A minibinder against a PaaI family thioesterase from Chloroflexota

The target is a PaaI family thioesterase from Chloroflexota; the sequence shown may be one domain of it.

Target sequence: MTRMMDYLTGIVRGDIPPPPIEQTLGFRMVAVERGRAVMELTLDDRHANPFGTGHGGLIADLADAAMGAACHSTLADDQKCSTLELKISFLRPALSGVLRAEGKVLKDGRTVSFLECDVTDAGGDLIARATATLLKSRAR
Starting binder sequence: SVAADLGYEGYVDEFYEGLTPEEAREVYEKEQEFIRRLAKFFGLSEERLQELLEEDEEDYQEYLANN

Predicted complex (target, then binder):
Amino acid sequence: MTRMMDYLTGIVRGDIPPPPIEQTLGFRMVAVERGRAVMELTLDDRHANPFGTGHGGLIADLADAAMGAACHSTLADDQKCSTLELKISFLRPALSGVLRAEGKVLKDGRTVSFLECDVTDAGGDLIARATATLLKSRAR
Amino acid sequence: SVAADLGYEGYVDEFYEGLTPEEAREVYEKEQEFIRRLAKFFGLSEERLQELLEEDEEDYQEYLANN
């Protein structure tokens, strides 16, 4: 098992604290395996836009975190990845409850990976759908 | 889509392990071409482009040394 997978698994188990930004935003990684990760967010008043729905940028960040974790789960010990582009479509307002972002590697390339993420609410309704291209490079 | 714009269907995305020397050379040449297309598409700096090309070449040279 790679060092990155050990780290991600430790976060899911609660043995390792997540990155500070995820702690600040309230993101929880609830599952990880090679090429797949699930991030959850429980919506509360801090997350609402002026109209009482979840802010689009926050949902995009949740999707990006899920895809980033999925990509990191495929890396060798000397690699890192970073997002080159992210596209997200907002299909339904996020009103309340737990949002679930499932990030999946569609293609694990040598230089880039292509990912997708569906964001669903507690009822299973599709809130958003994203894709991303992540650059793989050496961690030096 | 980004994949279509980069020519994803024609993209050779194989690792060098287990390839014949002829196959590895073809993969190397196609990956180098893909890296240049990627850098142009995203506007990567010349420095970042050269780093990516060198990283792929290092992998190829390691393959040659072991095969």

Everything reported here is computed: the structures are modelled, and each verdict rests on how a structure prediction model scores the interface, not on an assay.

The first variant puts arginine in place of Glu29 and leucine in place of Asp56. Glu29, on the binder's second helix, has no steady contact with the target. Asp56, on the third helix, forms a salt bridge with target Arg110. Predicted affinity is higher, and both changes are carried forward. Arg29 still touches nothing steadily, while Leu56 now lies against Arg110. The salt bridge is evidently dispensable, perhaps because leucine can pack on the nonpolar part of the arginine side chain, but the two changes are not separated.

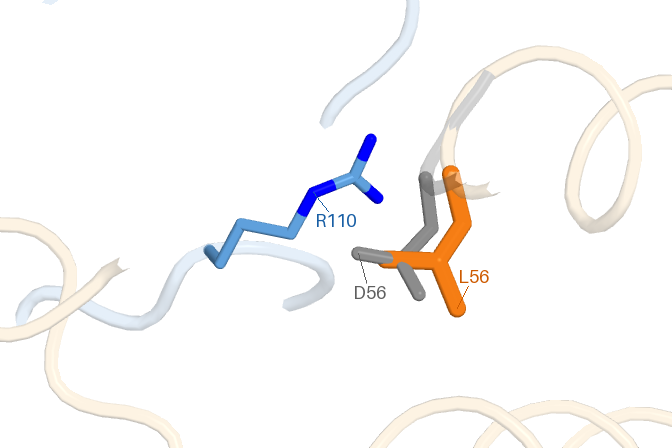
Leucine in place of binder Asp56, near target Arg110; the old side chain is gray, the new one orange and the target's residues blue. These views use one predicted model apiece and draw its polar contacts as dashes; the text counts only contacts that most of the models share.

The next variant has aspartate in place of Glu9, in the loop after the first helix, and methionine in place of Ile35, on the second helix. In the current lead, Glu9 only grazes target Lys107 and Ile35 makes slight contact with target Thr111. Predicted affinity is much lower, and the lead stands. The model no longer places the binder with confidence. Such light contacts do not explain so large a drop, and either change could be responsible.

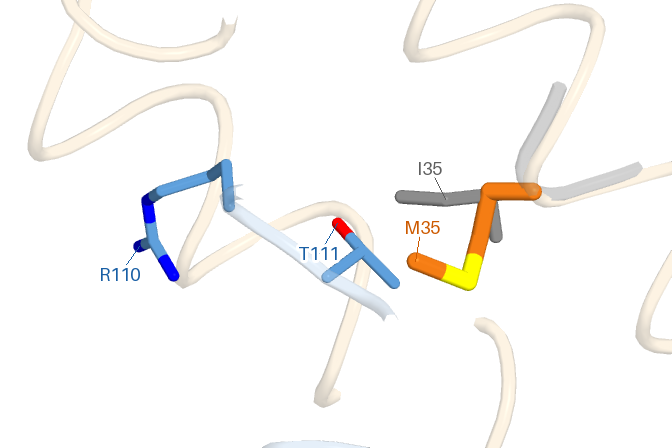
Methionine in place of binder Ile35, with target Arg110 and Thr111.

Two neighbors on the third helix change next: phenylalanine in place of Glu55 and glutamine in place of Leu56. Glu55 hydrogen-bonds through its own backbone to target Arg110, and its side chain bonds to the backbone of target Arg138 and packs there. Leu56 packs on Arg110. Predicted affinity is much lower, so neither change is kept, and no reliable binding pose remains. Phenylalanine cannot replace the carboxylate's hydrogen bond, a likely part of the loss, though the share due to Gln56 is unknown.

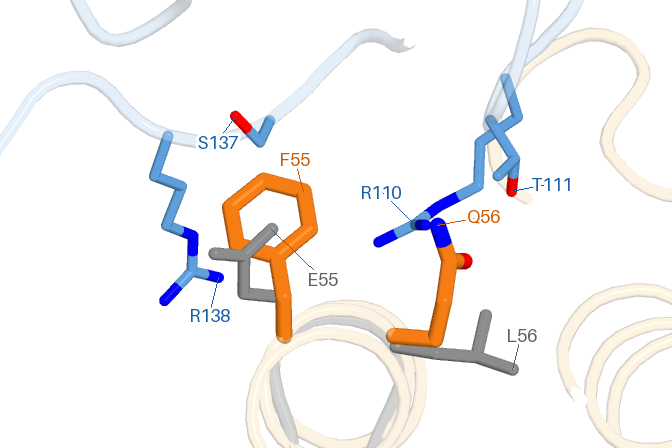
Phenylalanine in place of binder Glu55 and glutamine in place of Leu56, the variant laid onto the earlier design's pose, with target Arg110, Thr111, Ser137 and Arg138.

Another variant carries leucine in place of Tyr11, a loop residue that packs on target Lys107, and glutamine in place of Arg48, a third-helix residue lightly touching target Leu135 and Ser137. Predicted affinity is lower, and the lead is unchanged. Neither new side chain finds a steady partner, and nearby Tyr8 gives up its packing on target Gly109 and its hydrogen bond to the backbone of Arg110. Leucine lacks tyrosine's aromatic ring, which may weaken the contact with the lysine, but the pair cannot be untangled.

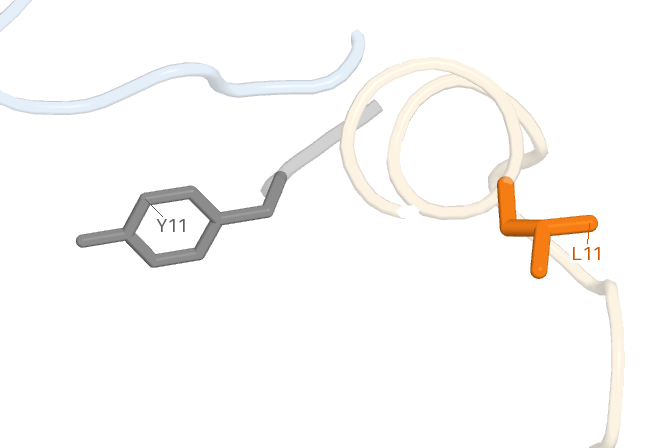
Leucine in place of binder Tyr11, the old binder laid onto the new pose, with no target residue close enough to be drawn.

Glutamine in place of Glu31 comes together with proline in place of Phe34, both on the second helix. Glu31 packs on target Arg110 and hydrogen-bonds to target Thr111, at both its side chain and its backbone; Phe34 packs on Thr111 and target Val112. Predicted affinity is much lower, and the lead remains. The binder has no dependable placement. Proline generally disrupts a helix and also removes the aromatic surface, so it is a plausible culprit, though this pairing cannot prove it.

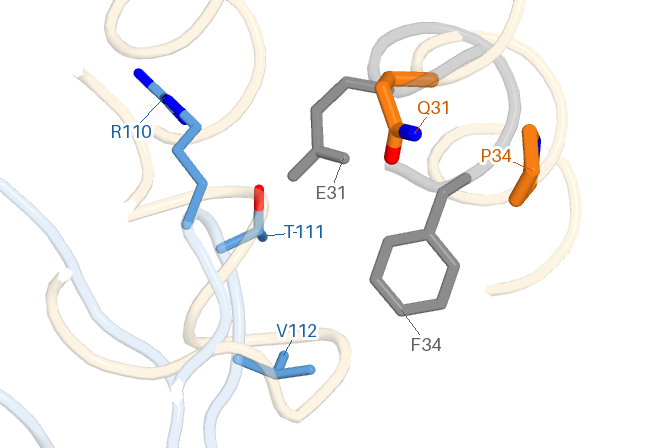
Glutamine in place of binder Glu31 and proline in place of Phe34, the variant laid onto the earlier design's pose, with target Arg110, Thr111 and Val112.

A single change follows: valine in place of Leu52, on the third helix, where leucine packs on target Leu135. Predicted affinity is much lower, and the leucine stays. With valine, the model cannot settle on a confident pose. Both residues are nonpolar, so size is the likely issue: valine is shorter and probably fills the space against Leu135 less well.

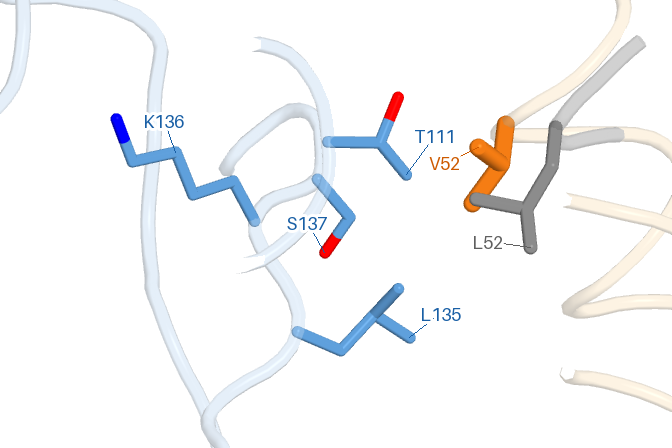
Valine in place of binder Leu52, with target Thr111, Leu135, Lys136 and Ser137.

Position 55 is tried alone with tyrosine in place of Glu55, whose backbone bonds to target Arg110 and whose side chain engages the backbone of target Arg138. Predicted affinity is much lower, and the change is dropped. Confidence in the pose disappears here too. Because this is the only change, the loss belongs to position 55; tyrosine's hydroxyl apparently does not substitute for a negative charge beside the target's arginines.

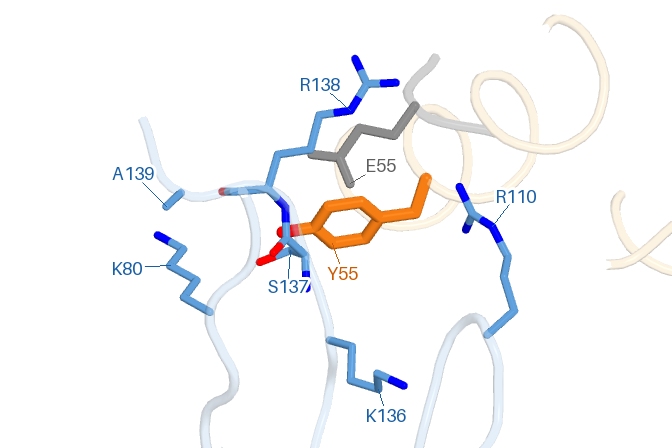
Tyrosine in place of binder Glu55, the variant laid onto the earlier design's pose, with target Lys80, Arg110, Lys136, Ser137, Arg138 and Ala139.

The next variant has glutamine in place of Leu38, a second-helix residue packed on target Leu84 and Val112. Predicted affinity is much lower, and Leu38 is retained. No confident arrangement survives. A polar amide is a poor match for two nonpolar target side chains, which probably accounts for the result.

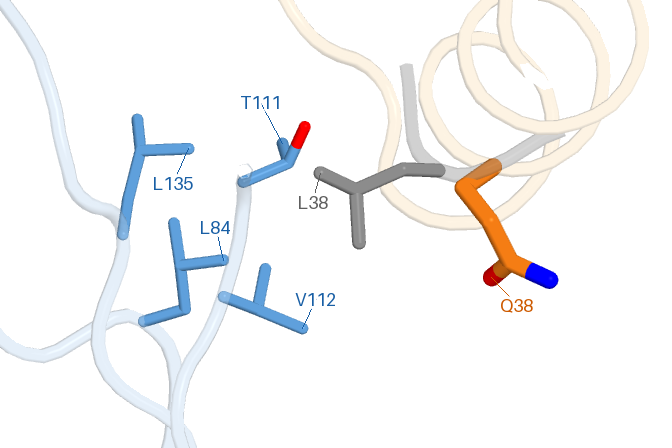
Glutamine in place of binder Leu38, the variant laid onto the earlier design's pose, with target Leu84, Thr111, Val112 and Leu135.

Methionine in place of Leu38 is then paired with aspartate in place of Phe15, a loop residue that packs on target Arg110. Predicted affinity is lower, and the lead does not change. Met38 keeps Val112 but not Leu84, and Asp15 makes only slight contact with Arg110. Tyr11 takes over hydrogen bonds to the backbone of Arg110 and Thr111 that Tyr8 had made. The reduced nonpolar packing may matter, but the contacts do not say which change costs more.

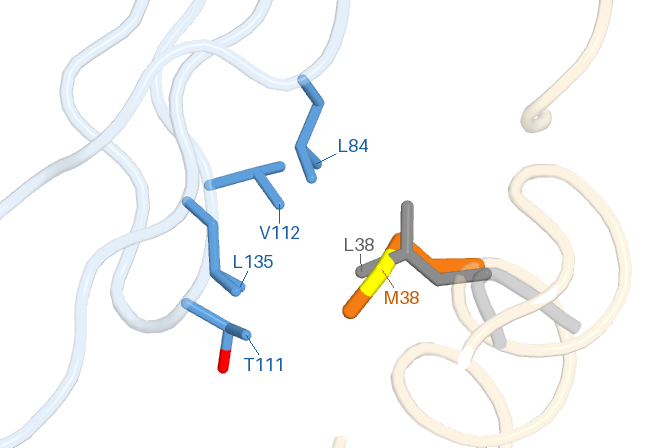
Methionine in place of binder Leu38, with target Leu84, Thr111, Val112 and Leu135.

Serine in place of Glu31 tests that second-helix position by itself; the glutamate packs on target Arg110 and hydrogen-bonds to Thr111. Predicted affinity is much lower, and Glu31 stays. The modelled pose is no longer trustworthy. Serine is small and uncharged, so it probably cannot reproduce the glutamate's contacts with the arginine and threonine.

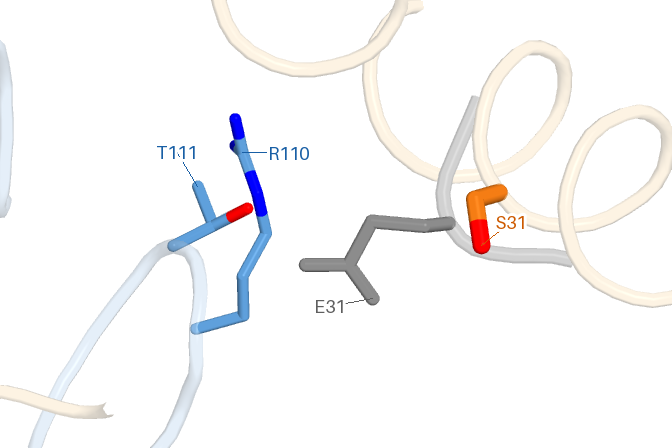
Serine in place of binder Glu31, the variant laid onto the earlier design's pose, with target Arg110 and Thr111.

Now arginine in place of Phe15 is combined with lysine in place of Phe41. Phe15 packs on target Arg110 from its loop; Phe41, on the second helix, has no steady contact. Predicted affinity is higher, and both changes join the current lead. Arg15 forms a salt bridge with target Asp108, hydrogen-bonds to the backbone of Asp108 and Gly109, and still packs on Arg110, despite the like charge of nearby Lys136. Lys41 lightly touches target Glu85. The binder also shifts in its pose. The new charge pairing with Asp108 is a likely benefit, though Lys41 may contribute.

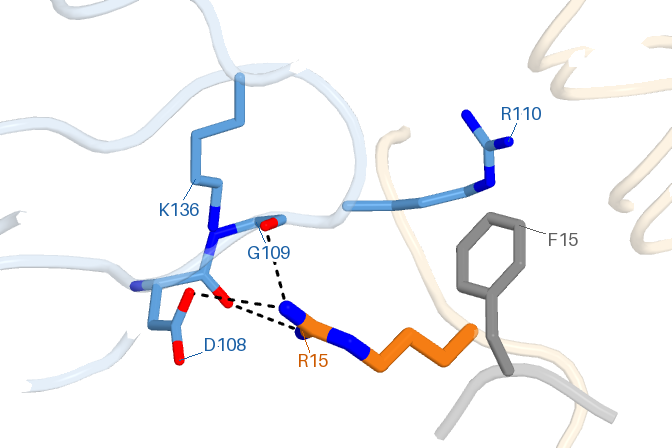
Arginine in place of binder Phe15, with target Asp108, Gly109, Arg110 and Lys136.

From this new lead, leucine in place of Phe42 alters a second-helix residue that packs on target Leu84 and Glu85. Predicted affinity is much lower, and the phenylalanine remains. Leu42 still meets Glu85 but not Leu84, and as the pose shifts, Ala3 no longer packs on target Phe114. Leucine is smaller and has no aromatic ring, so it probably covers this patch less fully.

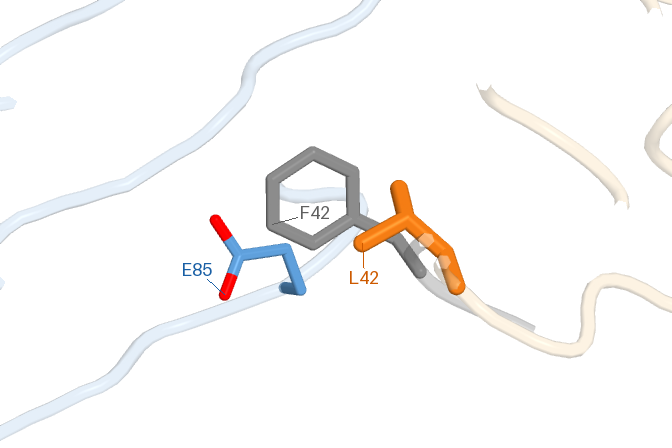
Leucine in place of binder Phe42, the old binder laid onto the new pose, with target Glu85.

Position 31 is revisited with asparagine in place of Glu31. In the shifted pose of the current lead, the glutamate only brushes target Thr111. Predicted affinity is higher, and Asn31 is carried forward. Asparagine itself barely meets target Arg110, while Glu14 gains a salt bridge with target Lys107 and a few contacts elsewhere disappear. These contacts do not clearly explain the gain.

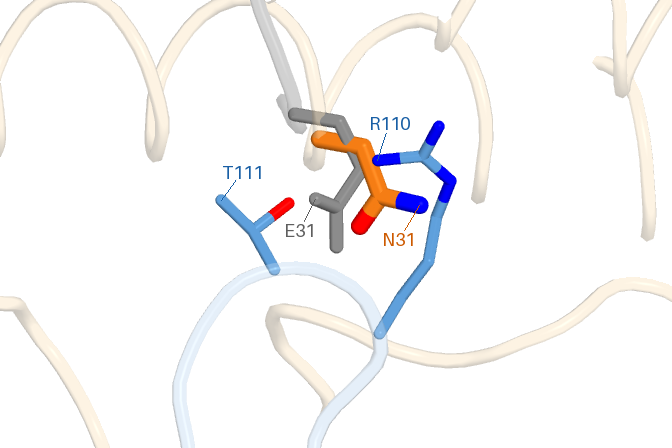
Asparagine in place of binder Glu31, with target Arg110 and Thr111.

Next, asparagine in place of Asp13 is joined by threonine in place of Glu55. Asp13, in the loop, hydrogen-bonds to the backbone of target Arg110, Thr111 and Val112 and to the side chain of Thr111, with a further backbone-to-backbone bond to Arg110. Glu55 holds the backbone of Arg138 and packs on Ser137 and Arg138. Predicted affinity is much lower, and the lead is kept. The pose is no longer confident. Both changes remove a negative charge near target arginines, a probable factor, but Asp13 is not tested alone.

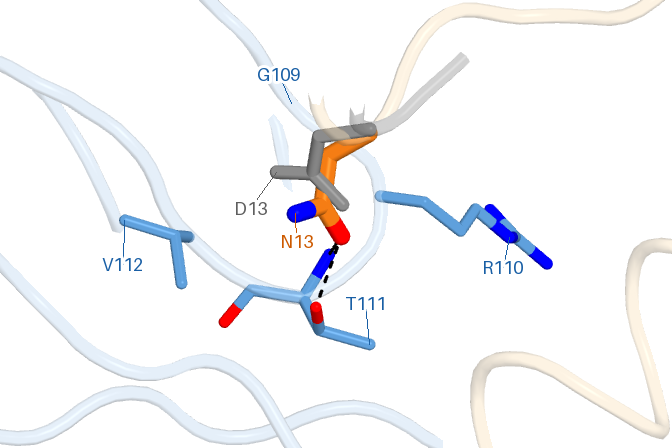
Asparagine in place of binder Asp13, with target Gly109, Arg110, Thr111 and Val112.

Lysine in place of Arg15 is a conservative swap in the loop, where the arginine pairs with target Asp108, bonds to the backbone of Asp108 and Gly109, and packs on Arg110. Predicted affinity is essentially unchanged, and the lead keeps its arginine. Lys15 retains the salt bridge and the packing but not the backbone hydrogen bonds. The shared positive charge is probably what counts most here.

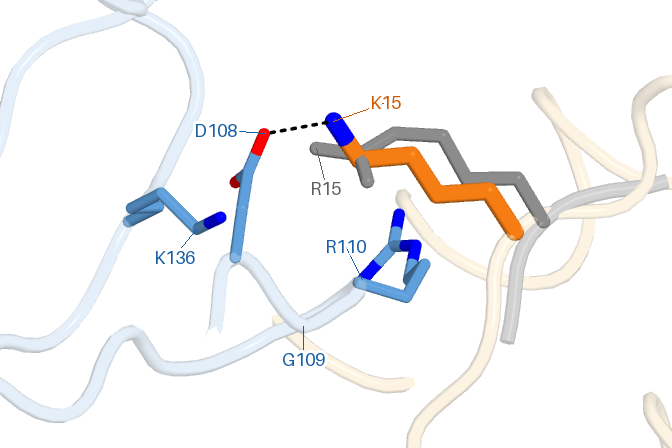
Lysine in place of binder Arg15, with target Asp108, Gly109, Arg110 and Lys136.

Leucine in place of Phe42 returns, now with methionine in place of Leu52. Phe42 packs on target Leu84 and Glu85, and Leu52 on target Leu135. Predicted affinity is much lower, and neither change is adopted. Met52 reaches both Leu84 and Leu135, yet Leu42 again misses Leu84, the pose shifts, and Asp13 gives up its backbone-to-backbone bond with Arg110. The extra reach of methionine does not make up for the smaller residue at 42, and its own effect stays unresolved.

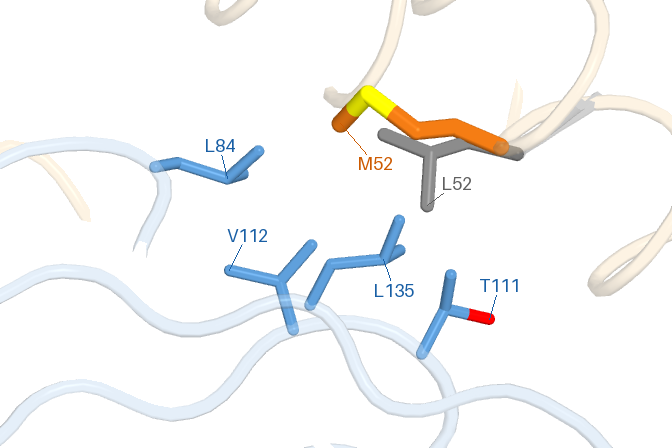
Methionine in place of binder Leu52, the old binder laid onto the new pose, with target Leu84, Thr111, Val112 and Leu135.

Phenylalanine in place of Ile35 enlarges a second-helix residue that lightly touches target Arg110 and Thr111. Predicted affinity is much lower, and the isoleucine stays. The model finds no pose it can support. Phenylalanine is bulkier, and there may be no room for it, although the contacts alone do not show this.

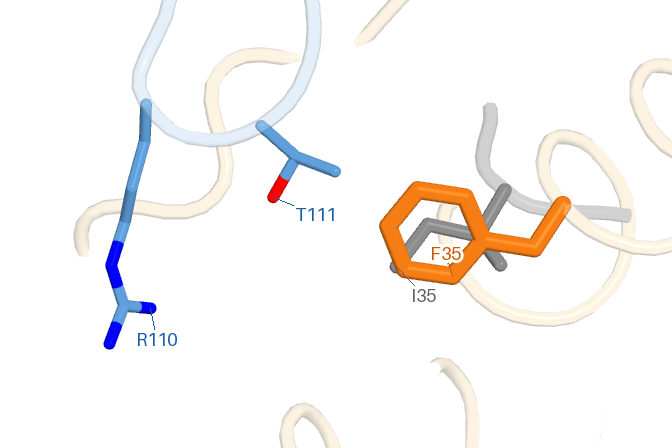
Phenylalanine in place of binder Ile35, with target Arg110 and Thr111.

Finally, methionine in place of Ala3 changes a first-helix residue with no steady target contact in the current lead. Predicted affinity is higher, and Met3 is kept. It packs on target Lys107, while neighboring Val2 no longer packs on target Phe114. The longer nonpolar side chain probably gains by covering the lysine where alanine is too short to reach.

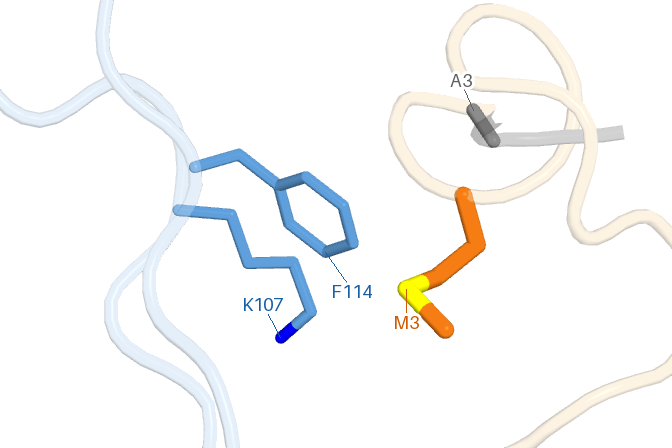
Methionine in place of binder Ala3, the old binder laid onto the new pose, with target Lys107 and Phe114.

The best design overall therefore carries Met3, Arg15, Arg29, Asn31, Lys41 and Leu56, and its predicted affinity is much higher than that of the starting design.

Final binder sequence: SVMADLGYEGYVDERYEGLTPEEAREVYRKNQEFIRRLAKKFGLSEERLQELLEELEEDYQEYLANN

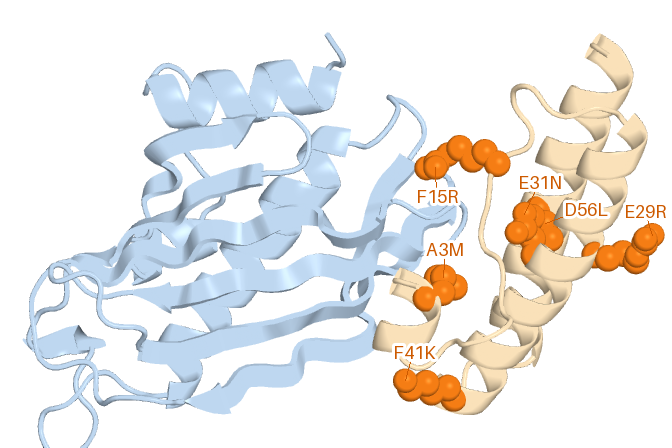
The whole final complex, with the target pale blue, the binder pale orange and the side chains that differ from the start shown as orange spheres.

For this target, the predictions favor a nonpolar core on the binder's second and third helices, edged with well-placed charge. Leu38 and Leu52 face target Leu84, Val112 and Leu135, and want to stay nonpolar and leucine-sized: glutamine at 38 and valine at 52 each fail alone, while methionine at either is tried only in company. Phe42 should remain a full aromatic, and Ile35 should not become phenylalanine. Phe34 packs on Val112, but only a proline tests it.

Around the target's arginines, the predictions favor keeping Glu55, since every replacement scores much worse and tyrosine does so alone. Asp13 makes many bonds to the 110 to 112 stretch and looks worth preserving, though its one test is shared. Position 15 favors a positive charge facing Asp108, with arginine and lysine about equal. Leucine at 56 and lysine at 41, which pairs with Glu85 in the final model, arrive in winning pairs, so their separate worth is uncertain.

Position 31 depends on its setting: serine fails in the earlier pose, asparagine succeeds in the later one. At position 3, a longer nonpolar side chain over Lys107 is favored. What to avoid is polar or undersized residues in the core, and loss of the acidic side chain at 55.